Biochemist: An arginine juts from a helix of our target, primosomal replication protein N, beside a small hydrophobic patch. The binder is a nanobody, and numbering runs sequentially along each chain, without an antibody scheme.

The target is: MNAVALHGELTEVEPLRHTPAGIPLLRFKLQHRSQQNEAGFKRQVECEMGAVAMGEVAVRLARLKAGQTVTVSGFLNRRNRMSRQVILHATEAETTKDDSHGDGETGQVRR

The starting nanobody is: EVQLVESGGGLVQPGGSLTLSCAASGFTVSDELMAWYRQAPGKKRELVAGIDWEGNIFYADSVKGRFTISRDNAKNSVYLQMNSLRAEDTAVYYCAAYVAFGSKLRVKKYWGQGTLVTVSS

Predicted complex (target, then binder):
């Protein structure tokens, strides 16, 4: 099993490109912030994940603006054959409800 | 209902020109990613040209300088001007659209039925 879901803000969205086979390709980053429970302790989590999408998911994400919040799901793979760095291959993407009236979004300051 | 209807294909001599048209219904072409693909007998479908919702245009290397993609928003149509045609351009040409729906911008890909271009002396 290699299944990852990550909620975050779109950052560093590259221009939409196409593979040699003509499939839309989008590289982007997700900025994630949350509070997690780990071994009985609360932990503030902040990380940035490099990601790639292909096909309809790439086109969907390319239409969103930087700073928009999304949940992507997919799988991890190494960035390239020589890299120890991993990248998220987004196979699904959903926009979240971004209602500033709500409590409980981890990592967001109340307004 | 989304529909794409290609037209303008036919028989043309090497060095000749053709203009393909793709009439779209069920969505506005200027709002979406529109593309031309082609498929020659025994080969897989390949990208030829595309134009997105911001007006960014891209071409396959094999057609750069010879083909021009454009759109006409009043006619809700996309065109492919093909110049300096060669025998290797012989294929069925397909209009394709990646159409976004709803506030979540769910994207679905649509194809036309294709128009045949034959380049032969």
């Amino acid at each position: 099993m290699n299944a990852v879901a990550l909620h975050g803000e779109l950052t560093e969205v590259e221009p939409l490109r196409h593979t040699p086979a003509g499939i839309p390709l989008l590289r982007f980053k997700l900025q994630h912030r949350s509070q997690q429970n780990e071994a009985g302790f609360k932990r503030q989590v902040e990380c940035e994940m490099g990601a790639v999408a292909m096909g309809e998911v790439a086109v969907r994400l390319a239409r969103l603006k930087a700073g928009q919040t999304v949940t992507v799901s997919g799988f991890l793979n190494r960035r390239n054959r020589m890299s120890r760095q991993v990248i998220l291959h987004a196979t699904e993407a959903e926009t979240t409800k971004d209602d500033s009236h709500g409590d409980g979004e981890t990592g967001q300051v109340r307004r | 209902e989304v529909q794409l209807v290609e037209s303008g294909g036919g028989l043309v001599q090497p060095g000749g020109s053709l203009t393909l048209s793709c009439a779209a219904s069920g969505f506005t072409v200027s709002d979406e990613l529109m593309a031309w693909y082609r498929q020659a007998p025994g080969k897989k479908r390949e990208l030829v040209a595309g134009i997105d919702w911001e007006g960014n245009i891209f071409y396959a290397d094999s057609v750069k300088g010879r083909f021009t993609i454009s759109r006409d928003n009043a006619k809700n149509s996309v065109y492919l001007q093909m110049n300096s045609l060669r025998a290797e351009d012989t294929a069925v040409y397909y209009c394709a659209a990646y159409v976004a729906f709803g506030s979540k911008l769910r994207v679905k890909k649509y194809w036309g039925q294709g128009t045949l271009v034959t380049v032969s002396s």

How do they meet?

Structural biologist: That arginine is the target's R63, on a helix that also presents E56, V59, R60 and A62. The nanobody's CDR loops gather around this helix, while its framework lies against target H18 and G22. All the structures and binding outcomes here are predicted, and none is measured.

Biochemist: Call the best design at each point the parent. What does I57T/F101Y/R106N do?

Structural biologist: Predicted affinity falls sharply, and the variant cannot be placed reliably on the target. In the parent, I57 in CDR2 and F101 in CDR3 make no lasting contact, while R106 in CDR3 forms a salt bridge with target E94, close to the like charge of R60. Losing that bridge may matter, but the mutations cannot be separated.

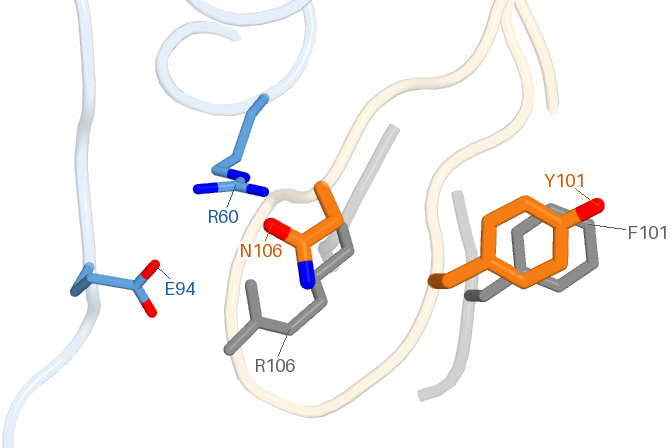
R106N and F101Y on the parent's pose near target R60 and E94, with old side chains gray, new ones orange and target residues blue. These views use one predicted model apiece and draw its polar contacts as dashes; only those that persist from model to model count as bonds in the text.

Biochemist: What about W53Y/F58S/A100L?

Structural biologist: It is predicted to bind far more weakly, with no dependable pose. The parent's W53, in CDR2, lies across target V59, A62 and R63. F58, also in CDR2, rests on target H18, and A100 in CDR3 fits against R63. Shrinking either aromatic or enlarging the alanine could spoil the fit.

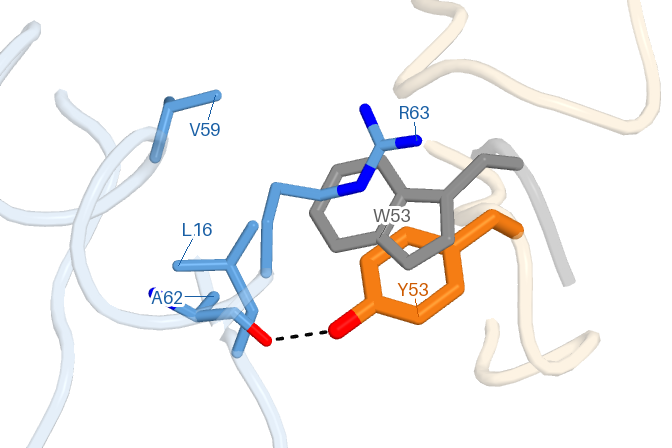
W53Y beside target L16, V59, A62 and R63.

Biochemist: And E32N/K104R/L105G?

Structural biologist: Predicted affinity rises, and this becomes the parent. In CDR1, position 32 gives up its salt bridge with target R63. In CDR3, the backbone hydrogen bond to target R60 shifts from position 105 to 104, where the lysine only brushes the target. Framework L47 also loses its packing against target G22. The loop may sit more comfortably, but the contacts do not clearly explain the gain.

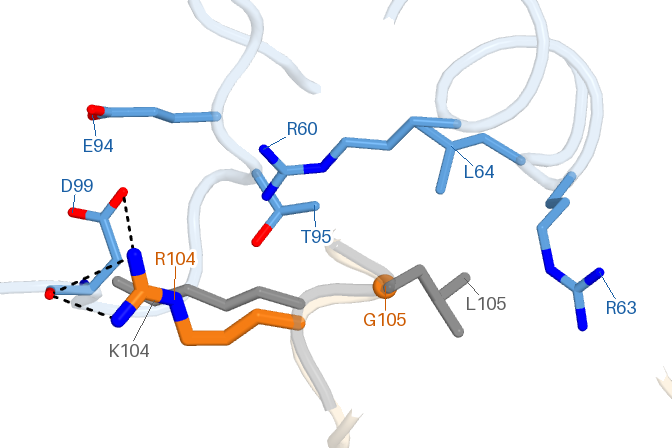
K104R and L105G with target R60, R63, E94 and their neighbours.

Biochemist: What happens with W53S alone?

Structural biologist: It is predicted to be severely damaging, leaving no convincing complex. Serine is too small and polar to cover target V59, A62 and the aliphatic stem of R63, which suggests that the indole's broad face anchors the binder.

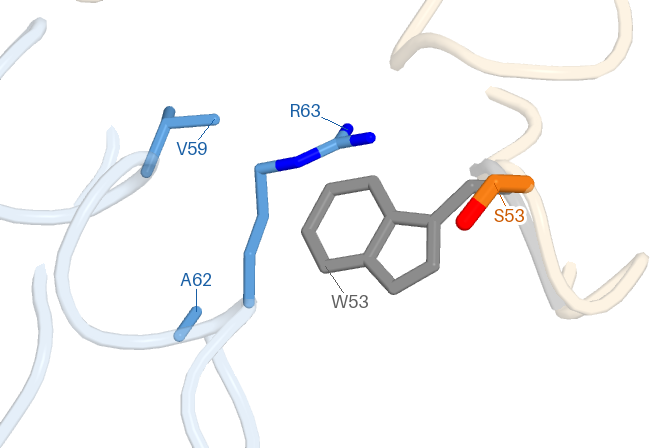
W53S on the parent's pose, facing target V59, A62 and R63.

Biochemist: How does W53H/F58Y/R106Y fare?

Structural biologist: Predicted affinity drops steeply, and the pose is unresolved. In this parent R106 only grazes target R60, while F58 packs against H18. Replacing W53 with a smaller, more polar ring is the likeliest cause, though it is not isolated here.

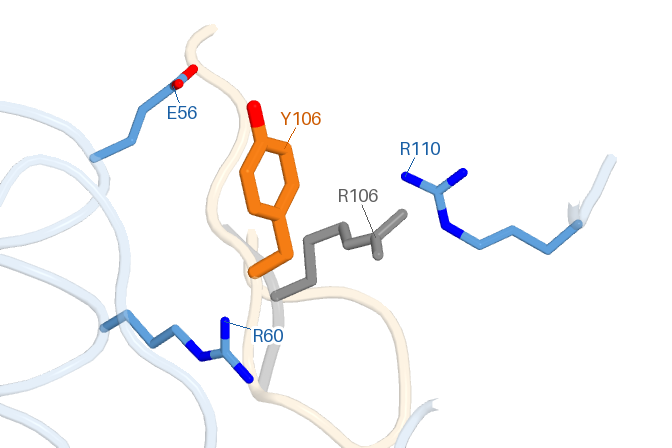
R106Y on the parent's pose, near target E56, R60 and R110.

Biochemist: And D31Q/S103E/R106W?

Structural biologist: It is predicted to be tolerated, with no real gain, so the parent stays. Position 31 in CDR1 keeps its backbone hydrogen bond to target R63, and position 103 in CDR3 still just skims K97. The new W106 packs against target R60, so added contact need not mean a better design.

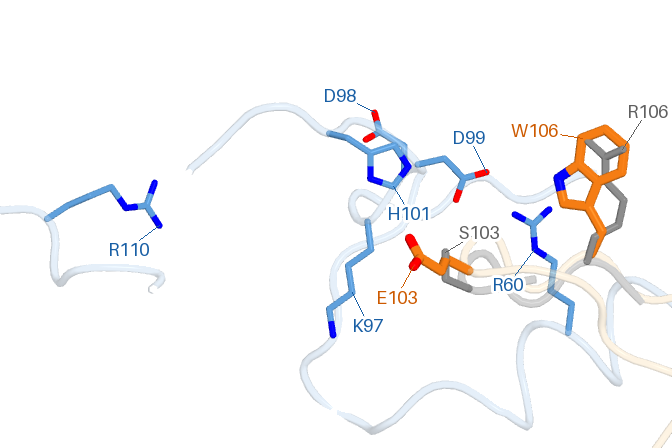
R106W and S103E with target R60, K97 and nearby residues.

Biochemist: What does Y98I do in CDR3?

Structural biologist: The variant is predicted to bind much more weakly and has no trustworthy placement. The parent's Y98 nestles against target P24, E56 and V59. Isoleucine is hydrophobic too, so the site probably needs the reach and flat shape of the tyrosine.

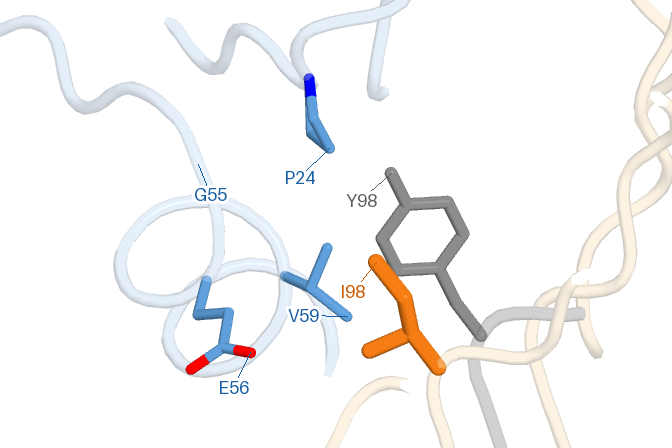
Y98I beside target P24, G55, E56 and V59.

Biochemist: What about W53Y/R104S/R106S?

Structural biologist: Predicted affinity falls a long way, and no clear binding mode emerges. The ring covering target V59, A62 and R63 shrinks, and the binder's arginines near R60 become serines. Tyrosine may be an inadequate substitute for W53, but again it comes with other mutations.

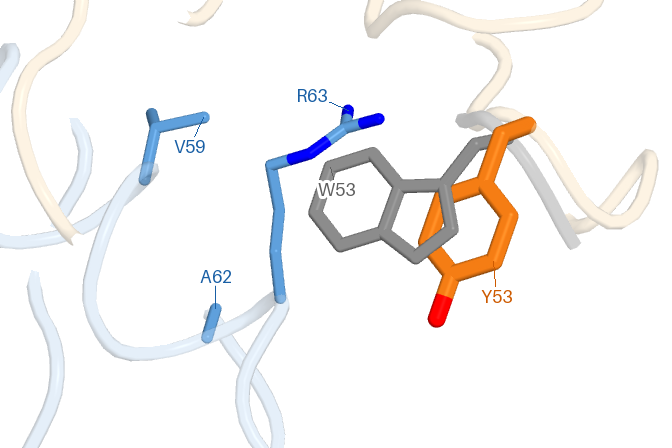
W53Y on the parent's pose, against target V59, A62 and R63.

Biochemist: And F58M by itself?

Structural biologist: Predicted affinity is essentially unchanged, and the parent is kept. Methionine lies against target H18 as phenylalanine does, so this contact apparently does not require an aromatic ring.

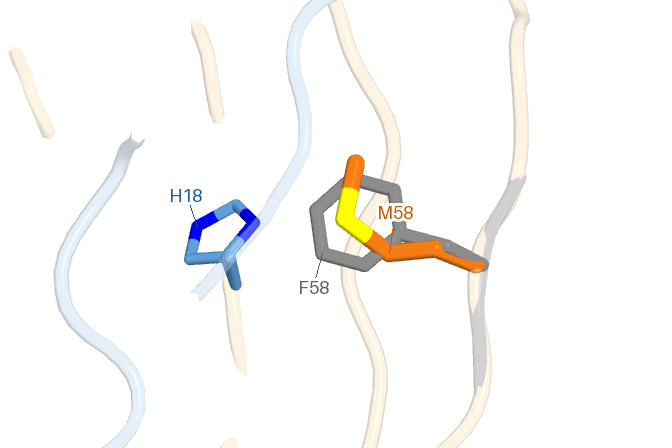
F58M beside target H18, with the parent laid onto the variant's pose.

Biochemist: How about N32H/Y98K/R104G?

Structural biologist: The set is predicted to be very damaging, with no reliable complex to inspect. The parent's N32 hardly reaches target R63, and R104 makes a backbone hydrogen bond to R60. My main suspect is Y98K, which puts a flexible, charged chain where a ring covers target P24 and V59.

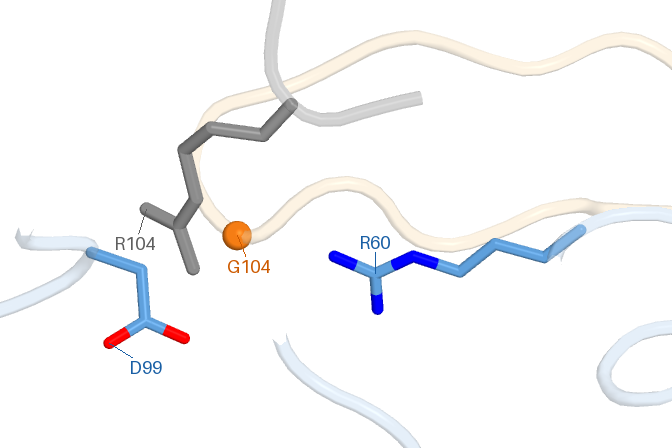
R104G on the parent's pose, near target R60 and D99.

Biochemist: What comes of N32W/F58T/R106Q?

Structural biologist: Much weaker binding is predicted, and the placement is uncertain. The parent's N32 and R106 only brush target R63 and R60, respectively. Tryptophan might crowd R63, or threonine might be too short to replace F58 against target H18, but neither idea is tested separately.

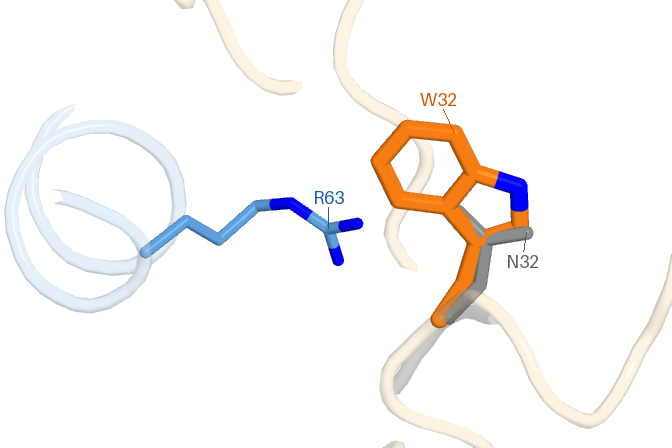
N32W on the parent's pose, next to target R63.

Biochemist: And F58Y/S103P/G105L?

Structural biologist: This variant is predicted to bind more tightly and becomes the parent. Y58 keeps the packing against target H18, position 103 grazes D98 instead of K97, and L105 lightly touches R60, R63 and L64. Meanwhile, the binder's L33 loses its packing against target V59. Adding proline and removing glycine could stiffen CDR3 in a useful shape, although the contacts alone show no clear cause.

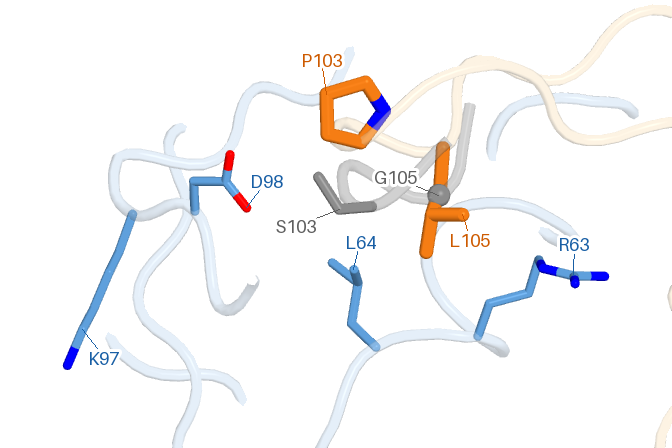
G105L and S103P with target R63, L64, K97 and D98.

Biochemist: What does W53N do on this parent?

Structural biologist: Predicted affinity plunges, and the nanobody finds no settled position. Like serine, asparagine offers little nonpolar surface to target V59, A62 and R63, which probably explains why it cannot replace the indole.

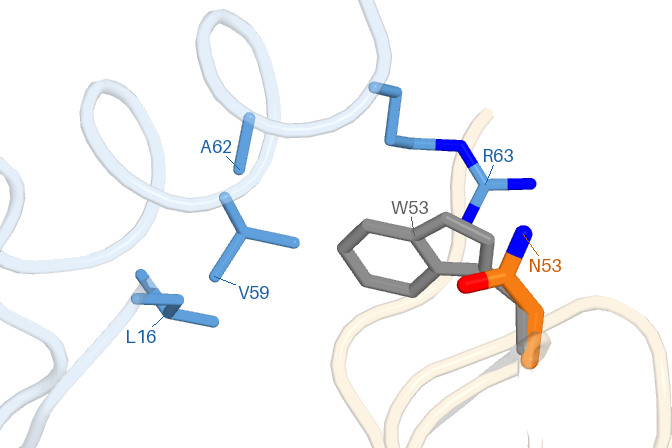
W53N on the parent's pose, beside target L16, V59, A62 and R63.

Biochemist: And W53N/G55D/R104S?

Structural biologist: It too is predicted to bind far more weakly, without a credible pose. The binder's G55, in CDR2, has no steady contact, while R104 now hydrogen-bonds to the backbone of target T95 besides its link to R60. W53N alone is enough for such a loss, and the other mutations do not rescue it.

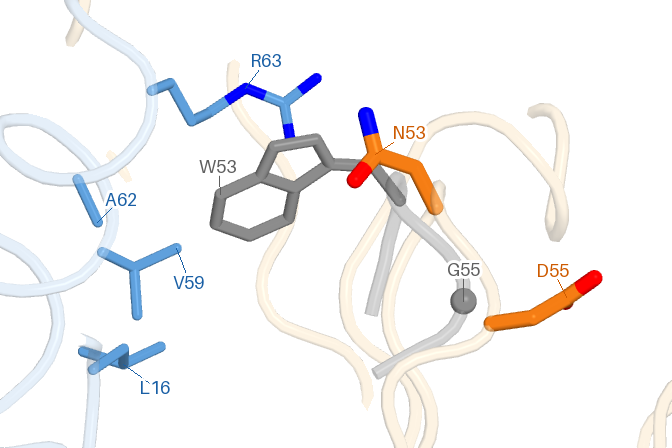
W53N and G55D on the parent's pose, near target L16, V59, A62 and R63.

Biochemist: What about R104K alone?

Structural biologist: It is predicted to be neutral, so R104 stays. Lysine keeps the backbone hydrogen bond to target R60 and trades the bond to T95 for a salt bridge with E94. Either positive side chain seems to serve here.

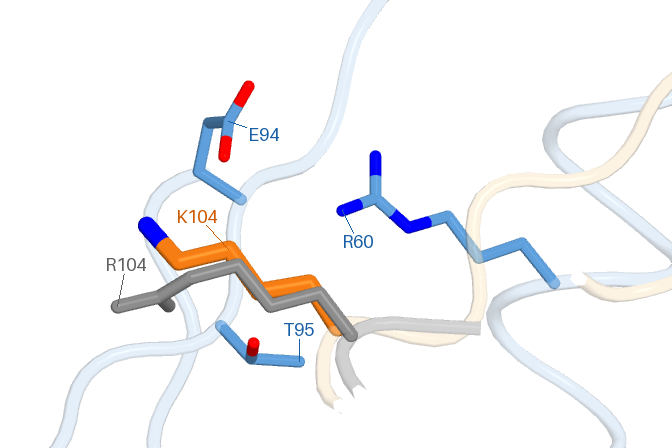
R104K with target R60, E94 and T95.

Biochemist: How does W53F/A100W/V107W turn out?

Structural biologist: It is predicted to be highly damaging and yields no well-defined complex. In the parent's CDR3, A100 sits against target R63, and V107 against E56, V59 and R60. Tryptophans there may push the loop off the helix, while phenylalanine offers less surface than W53. Any of these could contribute.

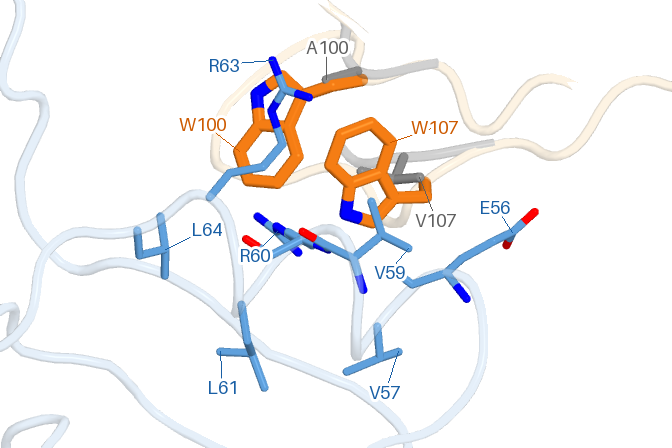
V107W and A100W on the parent's pose, along target E56, V59, R60 and R63.

Biochemist: And K109L in CDR3?

Structural biologist: That mutation is predicted to be advantageous and is carried forward. Leucine keeps the same backbone hydrogen bond and packing with target E56, so the contacts do not explain the difference. The lysine shows no salt bridge to that glutamate, and leucine may provide the packing without the cost of partly burying a charge.

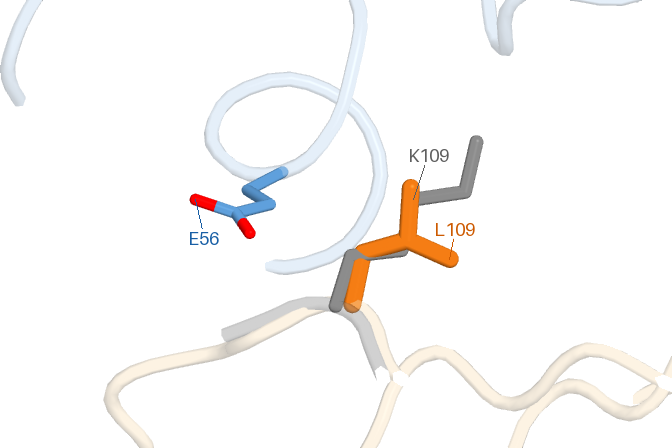
K109L beside target E56.

Biochemist: What about N32E/R104K/L105G?

Structural biologist: Predicted affinity falls, and the parent stands. E32 regains the salt bridge with target R63, and G105 gains a backbone hydrogen bond to R60. K104 keeps its own backbone bond to R60 but lacks the bridge to target E94 that R104 makes in this parent. That loss, or a looser loop, may outweigh the gains.

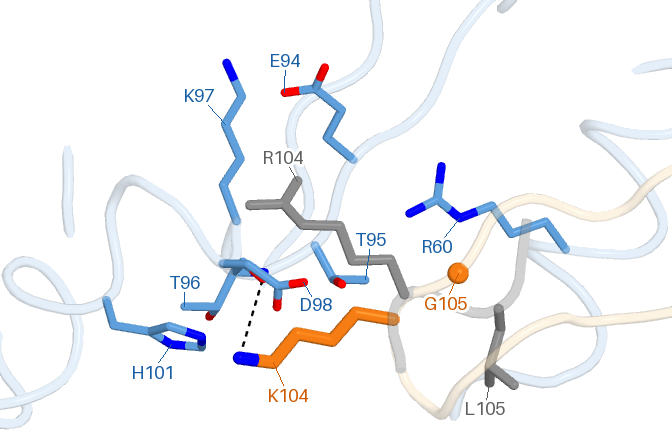
R104K and L105G with target R60, E94, T95 and nearby residues.

Biochemist: And E54D/Y98W/R104G?

Structural biologist: It is predicted to bind more weakly and is set aside. Position 54 in CDR2 has no steady contact either way, and W98 covers target P24, G55, E56 and V59 as tyrosine does. G104 keeps the backbone bond to target R60 but loses the bridge to E94, and the binder's L109 stops packing against E56. The missing charge or the bulkier ring could be responsible.

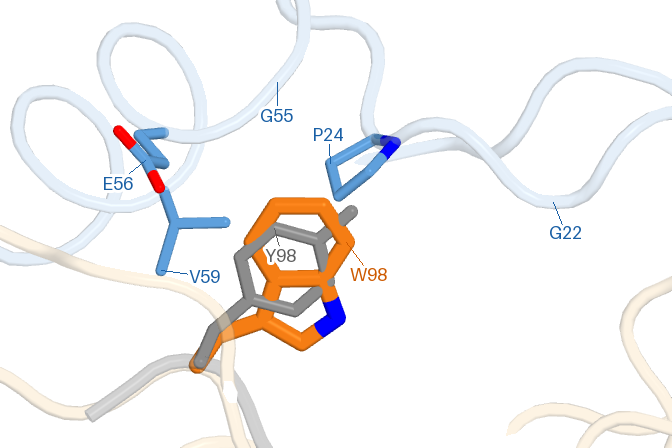
Y98W among target G22, P24, G55, E56 and V59.

Biochemist: Which design comes out best overall?

Structural biologist: The one carrying E32N/F58Y/S103P/K104R/K109L, with position 105 back at its original leucine. It is predicted to bind far more tightly than the start, with moderate confidence in the modelled interface.

Its sequence is: EVQLVESGGGLVQPGGSLTLSCAASGFTVSDNLMAWYRQAPGKKRELVAGIDWEGNIYYADSVKGRFTISRDNAKNSVYLQMNSLRAEDTAVYYCAAYVAFGPRLRVKLYWGQGTLVTVSS

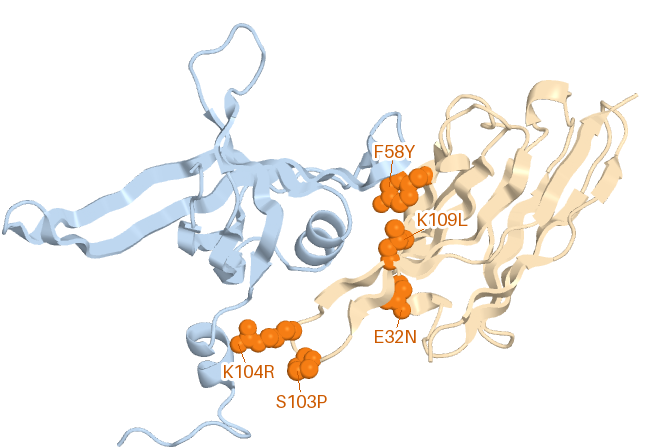
The final complex, with the target pale blue, the binder pale orange and side chains that differ from the start as orange spheres.

Biochemist: So what does this target want from a binder?

Structural biologist: The predictions favor broad aromatic side chains around target V59: the binder's W53 toward A62 and R63, and its Y98 toward P24 and E56. Compact A100 and V107 fit along the same helix. Target H18 accepts phenylalanine, tyrosine or methionine at binder position 58, supported by framework L47, while framework Y37 hydrogen-bonds to the backbone of target G22.

Binder positions 31, 104 and 109 supply backbone hydrogen bonds to target R63, R60 and E56, respectively. The models prefer leucine to lysine at 109 and accept arginine or lysine at 104, within reach of target E94. N32, P103 and L105 are favored only as parts of combinations.

The predictions argue most clearly against small polar residues at 53 and isoleucine at 98, and more tentatively against bulk at 100 and 107. They favor preserving the close packing around the helix over adding a salt bridge to every available charge.